Biochemist: What is the target, and where does the binder sit?

Structural biologist: It is the bacterial molecular chaperone DnaJ, possibly just one domain of it. The binder, a nanobody, sits on a mostly helical surface that mixes hydrophobic and acidic side chains. Structures and binding effects here are all computed, so treat them as plausible estimates rather than measurements.

Biochemist: The target sequence is: MSEAKIAQFLALKEAHPQSEMPRWTLATTYAELGRHDEAIAEFQALISMKPDYCVAYLHMGSSLLEADRPEDAIEVLEQARQLAIDQSHTAPRQEAEMLLEQAREELE

The starting nanobody, our first baseline, is: DVQLVESGGGLVQPGGSLRLSCAASESISRLIVLAWYRQGPGEQRELVAVIVSTENTNYADSVKGRFTISRDNAKNMVYLLMSNLRPEDTAVYYCNRHPLGPWGQGTQVTVSS

Predicted complex (target, then binder):
Amino acid sequence: MSEAKIAQFLALKEAHPQSEMPRWTLATTYAELGRHDEAIAEFQALISMKPDYCVAYLHMGSSLLEADRPEDAIEVLEQARQLAIDQSHTAPRQEAEMLLEQAREELE
Amino acid sequence: DVQLVESGGGLVQPGGSLRLSCAASESISRLIVLAWYRQGPGEQRELVAVIVSTENTNYADSVKGRFTISRDNAKNMVYLLMSNLRPEDTAVYYCNRHPLGPWGQGTQVTVSS
Repeated sequence: MSEAKIAQFLALKEAHPQSEMPRWTLATTYAELGRHDEAIAEFQALISMKPDYCVAYLHMGSSLLEADRPEDAIEVLEQARQLAIDQSHTAPRQEAEMLLEQAREELE
Repeated sequence: DVQLVESGGGLVQPGGSLRLSCAASESISRLIVLAWYRQGPGEQRELVAVIVSTENTNYADSVKGRFTISRDNAKNMVYLLMSNLRPEDTAVYYCNRHPLGPWGQGTQVTVSS
């Protein structure tokens, strides 16, 4: 089960607090398990370390939608979309736009 | 779109302190990322400090231990407390929610003896 993986990467995060990799692995693992509040916390830390990290905003937005927080998701996904445009990342832009449409429909 | 207006810049002596303010036109409670950037004479704009909604913060190495970013969601304000200022901190400081722009007018900080 993923609990051993989480424990391993929690230990790596504690040992290397400046490293992005343990936080990325924790964030994606929490998201896969549906532990979206914990995933969001790790993505927030990644964004604070690298504010132009487009993919971190994109995944955080997806977790926010799963956590029934569409207003917050729109903010994060608009950041992802704009970063994807500025960095010429076509696939993340399309994904951000799709998730934005989903988020806006949930508010209607 | 949320408008962010910087203020609080000025002339200060080396070793001095200054607090910059960033006033938002709407609630900032939903804004995930708020950050201060600066651009010195003839230099590229650089990230100075960032705060995320759960109070995750990060700082440029050149300002660590001297600058503190904070946010007050109730007042729709972001702050940058600058201590032990040096001449190399002289720059126009920008508050932004978008790491790659667009940019406002900023507030000038000048550290000169």

How do they meet?

Structural biologist: Numbering runs sequentially along each chain, with no antibody scheme. CDR1 covers the target's Ile47, Tyr57, Met60 and the stretch from Glu71 to Val76. CDR2 lies along target Gln44 to Pro51, and CDR3 reaches Pro51 and the helix from Glu75 to Asp86.

Biochemist: Take the nanobody mutant with Arg30Tyr in CDR1, plus Val52Ile and Ser53Ala in CDR2.

Structural biologist: Arg30 forms a salt bridge with target Asp72, Val52 rests against Gln44 and Ser48, and Ser53 hydrogen-bonds to Gln44. The mutant is predicted to bind far worse and has no reliable placement. Losing both the charge and the hydroxyl may be costly, but the replacements cannot be separated.

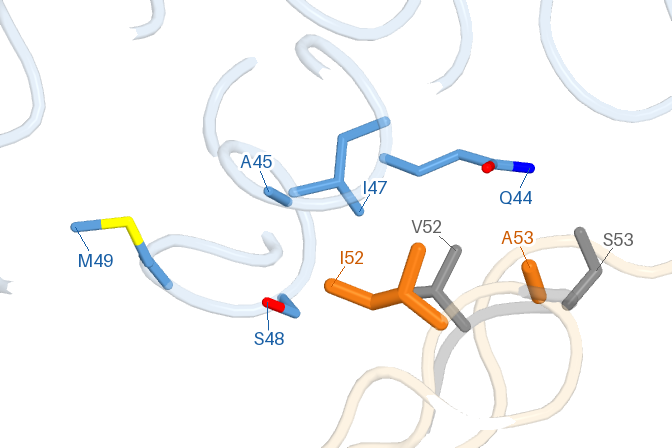
Val52Ile and Ser53Ala near target Gln44 and Ser48, with old side chains gray, new ones orange and target residues blue. Only one of the repeated predictions is pictured each time, with dashes for its possible hydrogen bonds; some don't hold up in repeat predictions, and the text doesn't count them.

Biochemist: What about Arg30Gly, Thr54Ser and Leu100Ile?

Structural biologist: Arg30 faces target Glu71 and Asp72, Thr54 hydrogen-bonds to Gln44, and Leu100 in CDR3 touches Leu83 and Asp86. Predicted affinity decreases sharply, and the docking is uncertain. The missing arginine is again a suspect, though not the only one.

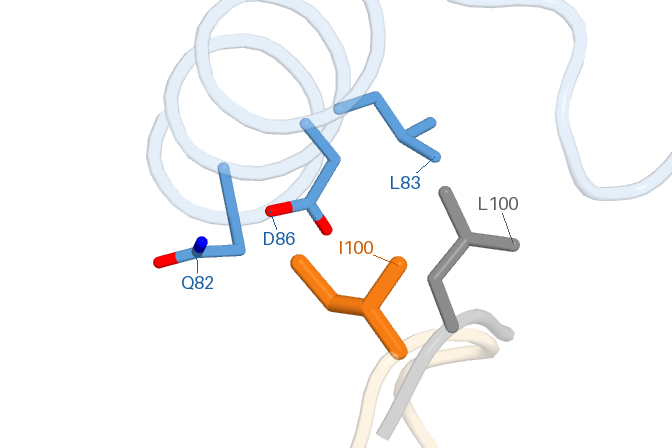
Leu100Ile beside target Gln82, Leu83 and Asp86.

Biochemist: And Val33Ile, Thr57Ala and Arg97Met?

Structural biologist: Val33 sits on target Ile47 and Tyr57, while the binder's Thr57 just grazes Ser48. Arg97 pairs with Glu75 and hydrogen-bonds to Gln79 through its backbone. The predicted effect is strongly negative, with no dependable pose. Methionine cannot form that salt bridge, which may contribute.

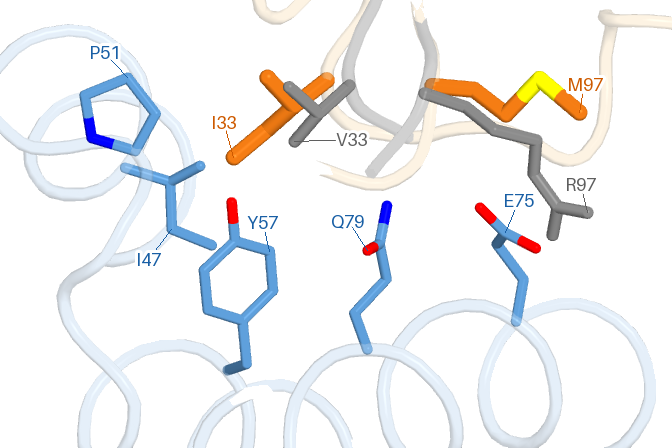
Val33Ile and Arg97Met with target Ile47, Tyr57, Glu75 and Gln79.

Biochemist: How do Leu31Phe, Asn56Asp and His98Phe fare?

Structural biologist: Leu31 touches target Glu75, Asn56 touches Ala45, and His98 hydrogen-bonds to Gln79. This mutant is inferior by the score. Phe31 stays on Glu75, Asp56 moves to Ser48, and Phe98 covers Pro51, Asp52 and Leu83 while its backbone bonds to Gln79. But Arg97 loses its Gln79 bond and Leu100 leaves Asp86, so rearranging CDR3 may cost more than the ring adds.

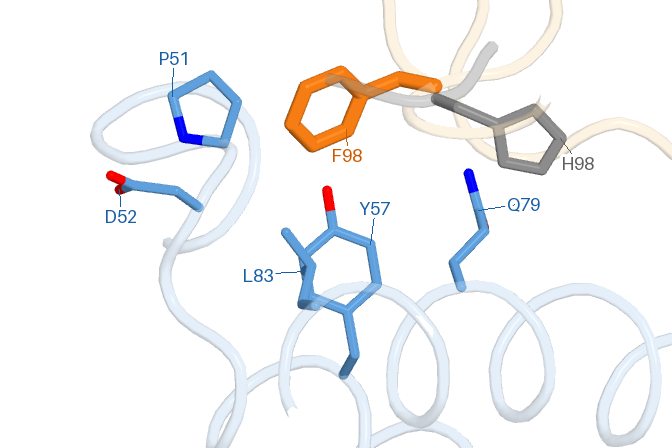
His98Phe among target Pro51, Asp52, Gln79 and Leu83.

Biochemist: What happens with Arg30Asn, Thr54Asp and Pro99Leu?

Structural biologist: Originally Arg30 pairs with target Asp72, Thr54 bonds to Gln44, and Pro99 lies on Pro51. The modelled interface deteriorates badly. The nanobody shifts: Asn30 only brushes Asp72 and Glu75, Asp54 has no stable partner, and Leu99 lands on Leu83. Val33 also leaves target Tyr57, and His98 releases Gln79. Several anchors seem to slip together.

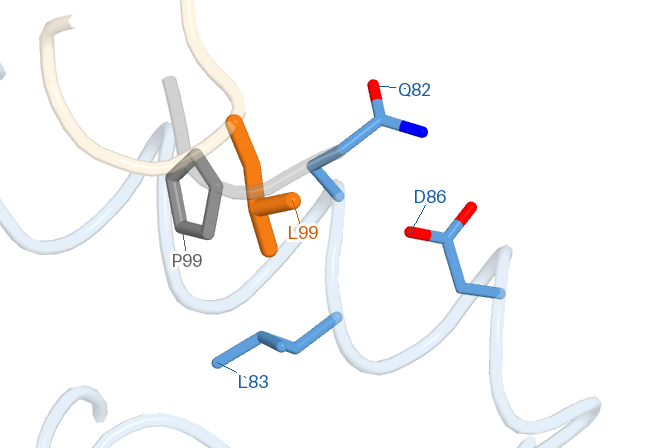
Pro99Leu near target Gln82, Leu83 and Asp86.

Biochemist: Consider Ile32Val, Thr54Asn and Asn58Tyr.

Structural biologist: Ile32 nestles against target Met60 and Val76, Thr54 bonds to Gln44, and Asn58 bonds to the backbone of Ser48. The mutant is predicted to bind much worse, without a trustworthy pose. Tyrosine might crowd Ser48, but that is a guess.

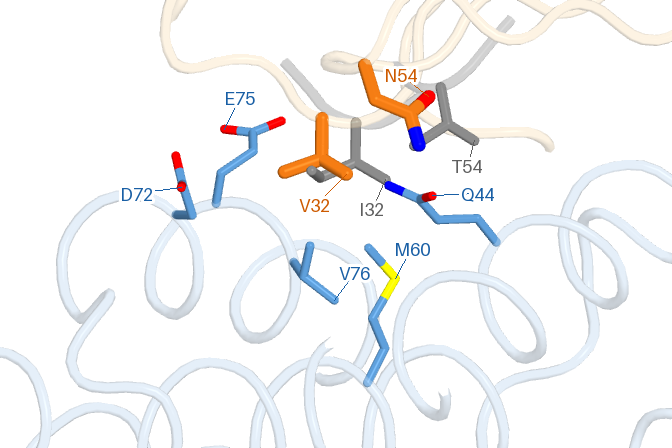
Ile32Val and Thr54Asn with target Gln44, Met60 and Val76.

Biochemist: And Asn56Thr alone?

Structural biologist: Asn56, in CDR2, rests on target Ala45. Predicted affinity increases, and this becomes the baseline. Thr56 hardly reaches Ser48, but Thr54 gains a backbone hydrogen bond to Gln44 and Leu100 meets Gln87, while Asn58 loses its bond and Val52 leaves Gln44. The benefit is probably indirect, with the branched threonine adjusting the loop.

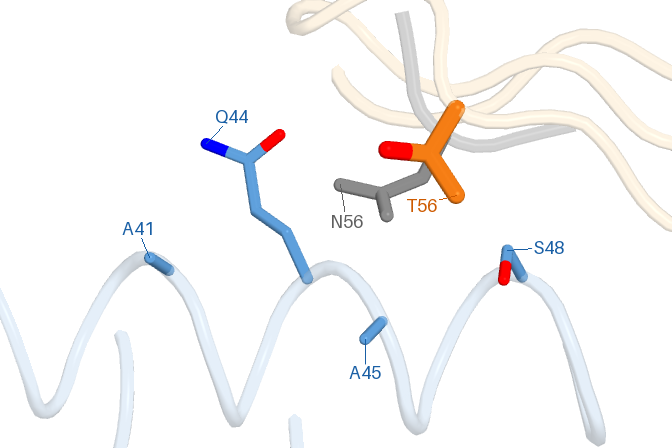
Asn56Thr near target Gln44, Ala45 and Ser48.

Biochemist: From there, what do Thr57Ile, Asn58Met and Pro99Asn do?

Structural biologist: The binder's Thr57 has no consistent contact, Asn58 touches target Ser48, and Pro99 now lies against Pro51, Asp52 and Leu83. The result is far inferior by the score, and its placement is unresolved. Removing proline could loosen CDR3, though the CDR2 replacements may matter too.

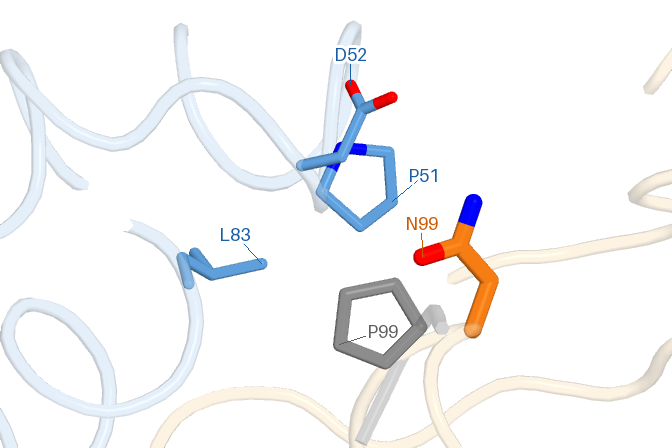
Pro99Asn beside target Pro51, Asp52 and Leu83.

Biochemist: Suppose Pro99Asn comes with Leu31Phe and Val52Ala instead.

Structural biologist: Besides the proline's contacts, Leu31 skims target Glu75 and Val52 sits on Ile47 and Ser48. Predicted affinity decreases steeply, again with no convincing pose. Asn99 is the common factor, but alanine also offers less surface to Ile47.

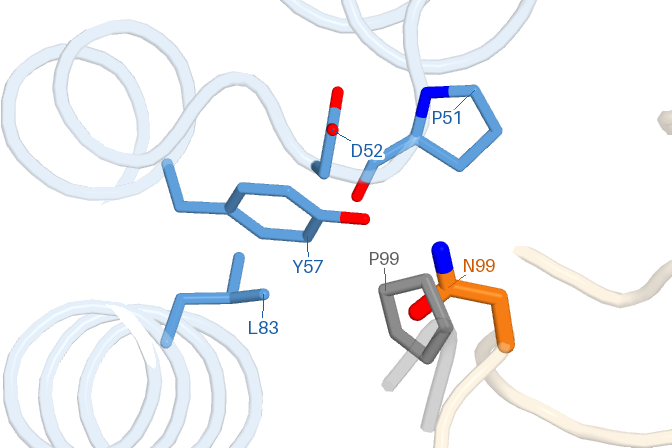
Pro99Asn with target Pro51, Asp52, Tyr57 and Leu83.

Biochemist: What about Pro99Arg by itself?

Structural biologist: It removes the ring lying on target Pro51, Asp52 and Leu83. The predicted effect is heavily negative. Arg99 forms salt bridges with Asp52 and Asp86, yet His98 loses Gln79, Val33 loses Ile47 and Val50 loses Ser48. In this background, the new charge pairs apparently come at the expense of the central fit.

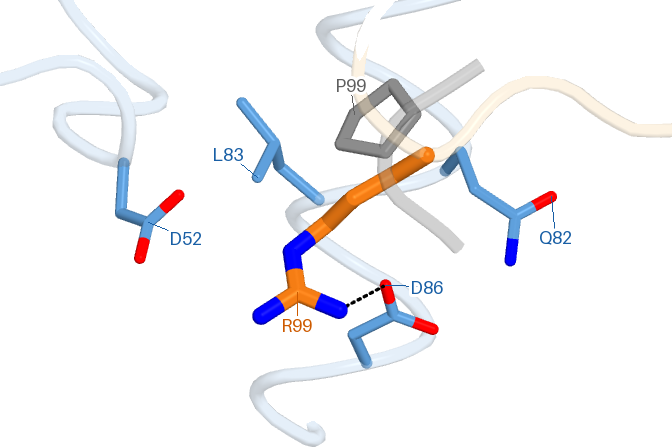
Pro99Arg near target Asp52, Leu83 and Asp86.

Biochemist: How about Val52Pro, Ser53His and Leu100Phe?

Structural biologist: Val52 covers target Ile47 and Ser48, Ser53 bonds to Gln44, and Leu100 touches Leu83, Asp86 and Gln87. The modelled interface deteriorates severely, leaving no credible arrangement. Proline could distort CDR2, or either aromatic ring could be too bulky.

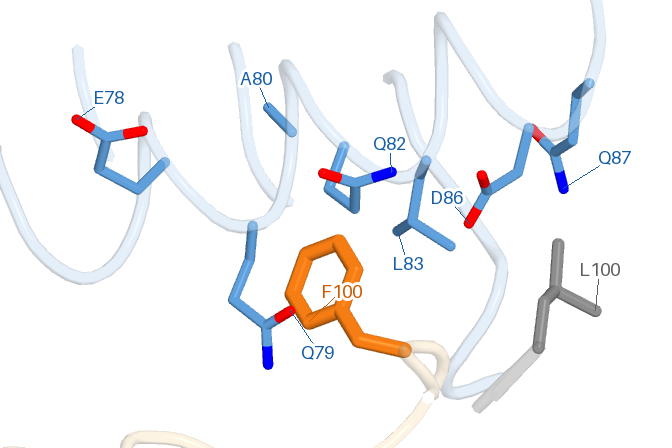
Leu100Phe near target Leu83, Asp86 and Gln87.

Biochemist: And Val50Trp, Thr57Glu and His98Tyr?

Structural biologist: Val50 meets target Ser48 and Pro51, the binder's Thr57 has no regular partner, and His98 bonds to Gln79. This one is predicted to bind far worse and cannot be placed with confidence. Large rings may not fit around Pro51, and glutamate adds negative charge near an acidic target.

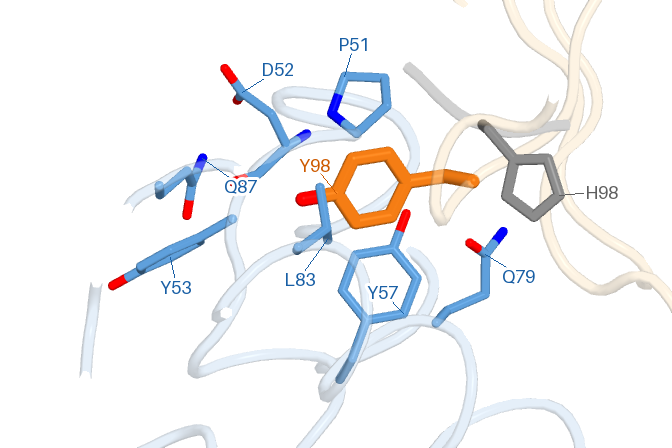
His98Tyr among target Pro51, Tyr57, Gln79 and Leu83.

Biochemist: What does His98Val do alone?

Structural biologist: It takes away the histidine that bonds to target Gln79. Predicted affinity decreases greatly. Val98 touches Pro51, but the nanobody shifts, with Arg30 switching from Asp72 to Glu75, Ile32 leaving Met60 and Val33 leaving Ile47. With these neighbors, the Gln79 bond may be what holds the alignment.

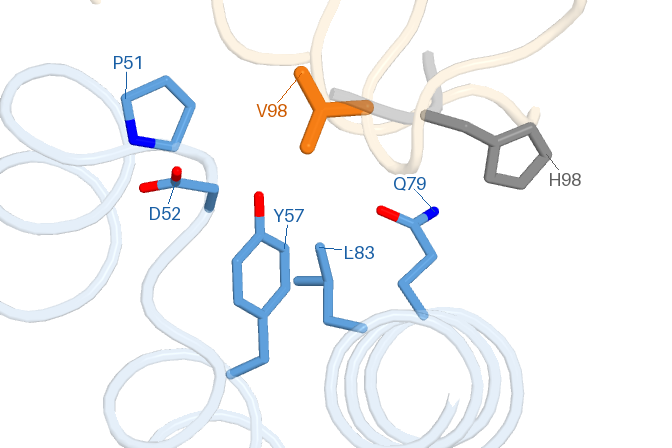
His98Val near target Pro51 and Gln79.

Biochemist: And Val33Ile alone?

Structural biologist: Val33 sits on target Ile47 and Tyr57. Predicted affinity is essentially unchanged, so the baseline keeps valine. Ile33 holds Ile47 and trades Tyr57 for Pro51, which Val50 gives up. That looks like an even exchange, and it points suspicion toward Arg97Met or Thr57Ala in the earlier combination.

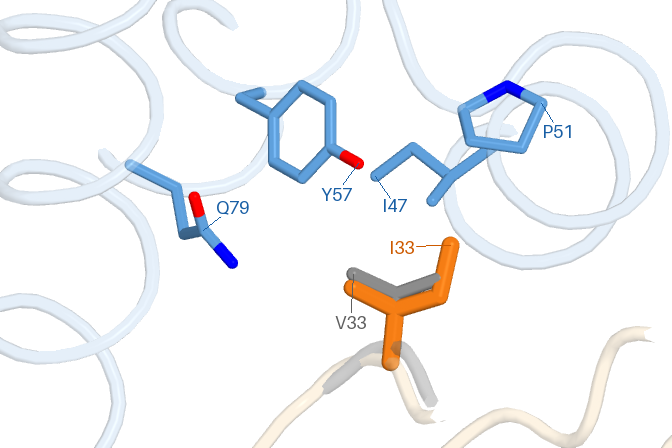
Val33Ile beside target Ile47, Pro51 and Tyr57.

Biochemist: What about Arg97Ser?

Structural biologist: Arg97 has the salt bridge to target Glu75 and a backbone bond to Gln79. The mutant is much inferior by the score, with no settled pose. Serine is short and neutral, so arginine's reach or charge probably matters, consistent with the methionine mutant.

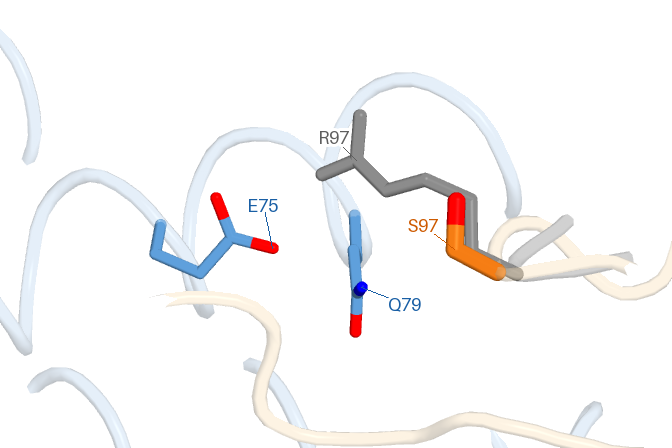
Arg97Ser near target Glu75 and Gln79.

Biochemist: Now combine Ile32Val, His98Val and Pro99Arg.

Structural biologist: Ile32 touches target Met60 and Val76, His98 bonds to Gln79, and Pro99 lies on Pro51, Asp52 and Leu83. The modelled interface improves, giving a new baseline. Val32 keeps its predecessor's contacts and adds Tyr57 and Gln79. Val98 takes over Pro51 and Asp52 and bonds to Gln79 through its backbone, while Arg99 bonds to Gln79 and touches Gln82. Both CDR3 replacements were unfavorable alone, so they may be covering each other's lost roles, perhaps helped by the smaller Val32.

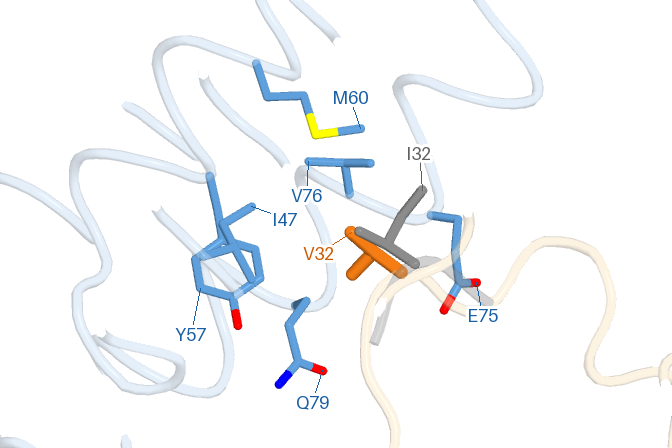
Ile32Val among target Tyr57, Met60, Val76 and Gln79.

Biochemist: On that baseline, what of Val32Pro, Val33Ala and Ser53Asn?

Structural biologist: The valines together cover target Ile47, Tyr57, Met60, Val76 and Gln79, and Ser53 hydrogen-bonds to Gln44. The predicted effect is strongly negative. Pro32 misses Met60, Ala33 scarcely reaches Tyr57, and Asn53 touches Gln44 without bonding, while Thr54 loses Gln44 entirely. Thinner hydrophobic packing and a loosened CDR2 could both contribute.

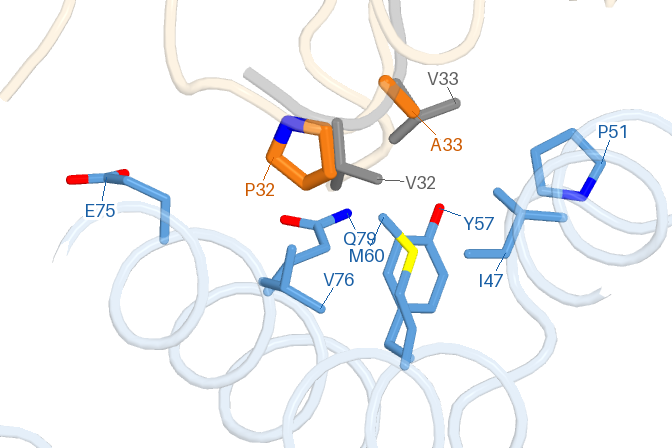
Val32Pro and Val33Ala with target Ile47, Tyr57, Met60 and Val76.

Biochemist: And Glu55Ser?

Structural biologist: Glu55, in CDR2, has no lasting contact with the target. The mutant is predicted to bind much worse. Ser55 has no partner either, though farther away Val32 slips from target Tyr57 and Gln79 toward Glu75. The local contacts do not explain this.

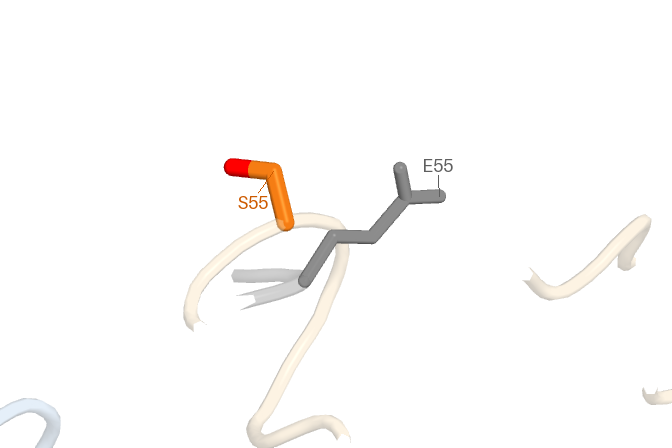
Glu55Ser, with no target residue close enough to draw.

Biochemist: What if Glu55Ser comes with Ser53Gln and Thr54Asp?

Structural biologist: Ser53 and Thr54 both hydrogen-bond to target Gln44, while Glu55 has no steady partner. This mutant is superior by the score and becomes the baseline. Gln53 only brushes Gln44, Asp54 retains the backbone bond and packing there, and Ser55 stays free. No added contact accounts for the gain. Perhaps Asp54 restores a negative charge the loop needs, but nothing isolates that.

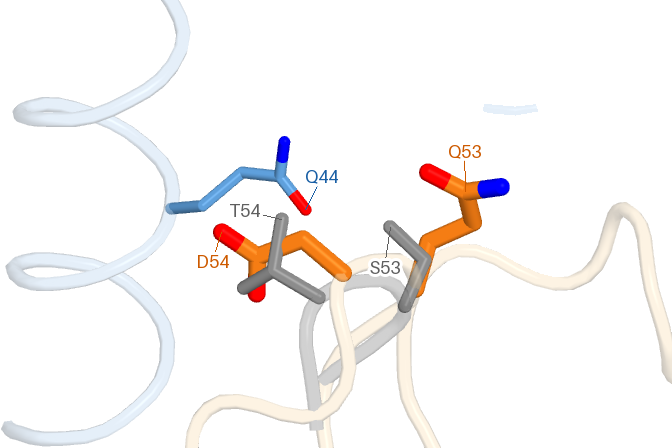
Thr54Asp and Ser53Gln beside target Gln44.

Biochemist: Which design is best overall?

Structural biologist: That one, carrying Ile32Val, Ser53Gln, Thr54Asp, Glu55Ser, Asn56Thr, His98Val and Pro99Arg. It is predicted to bind far better than the starting nanobody, with a confidently modelled interface.

Its sequence is: DVQLVESGGGLVQPGGSLRLSCAASESISRLVVLAWYRQGPGEQRELVAVIVQDSTTNYADSVKGRFTISRDNAKNMVYLLMSNLRPEDTAVYYCNRVRLGPWGQGTQVTVSS

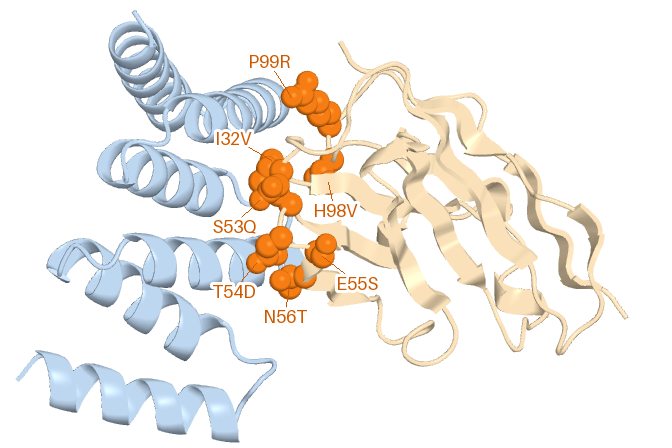
The final complex, with the target pale blue, the binder pale orange and side chains that differ from the start as orange spheres.

Biochemist: So what does this target want from a binder?

Structural biologist: The predictions favor a compact hydrophobic center. Binder Val32 and Val33 cover target Ile47, Tyr57, Met60 and Val76, with isoleucine tolerated at 33. Framework Leu47, Val50 and Val98 gather around target Pro51, and Val52 rests on Ile47 and Ser48.

Around that center, they favor positive charge and hydrogen bonds. Binder Arg30 pairs with target Glu71 and Asp72, although it was never replaced alone. Arg97 appears important, even though its Glu75 salt bridge is absent from the final model. Target Gln79 is bonded by Arg99 and the backbones of Arg97 and Val98. At the edges, the backbones of binder Asp54 and Leu100 hold target Gln44 and Asp86, suggesting that loop shape matters as much as side-chain identity.

They argue against removing Arg30 or Arg97 and, less certainly, against shrinking Val33 or Val52 to alanine, or putting proline at 32 or 52 or large aromatics at 50, 58, 98 or 100. Above all, they favor treating neighbors as a unit: Val98 with Arg99 and Val32, and Ser55 with Gln53 and Asp54.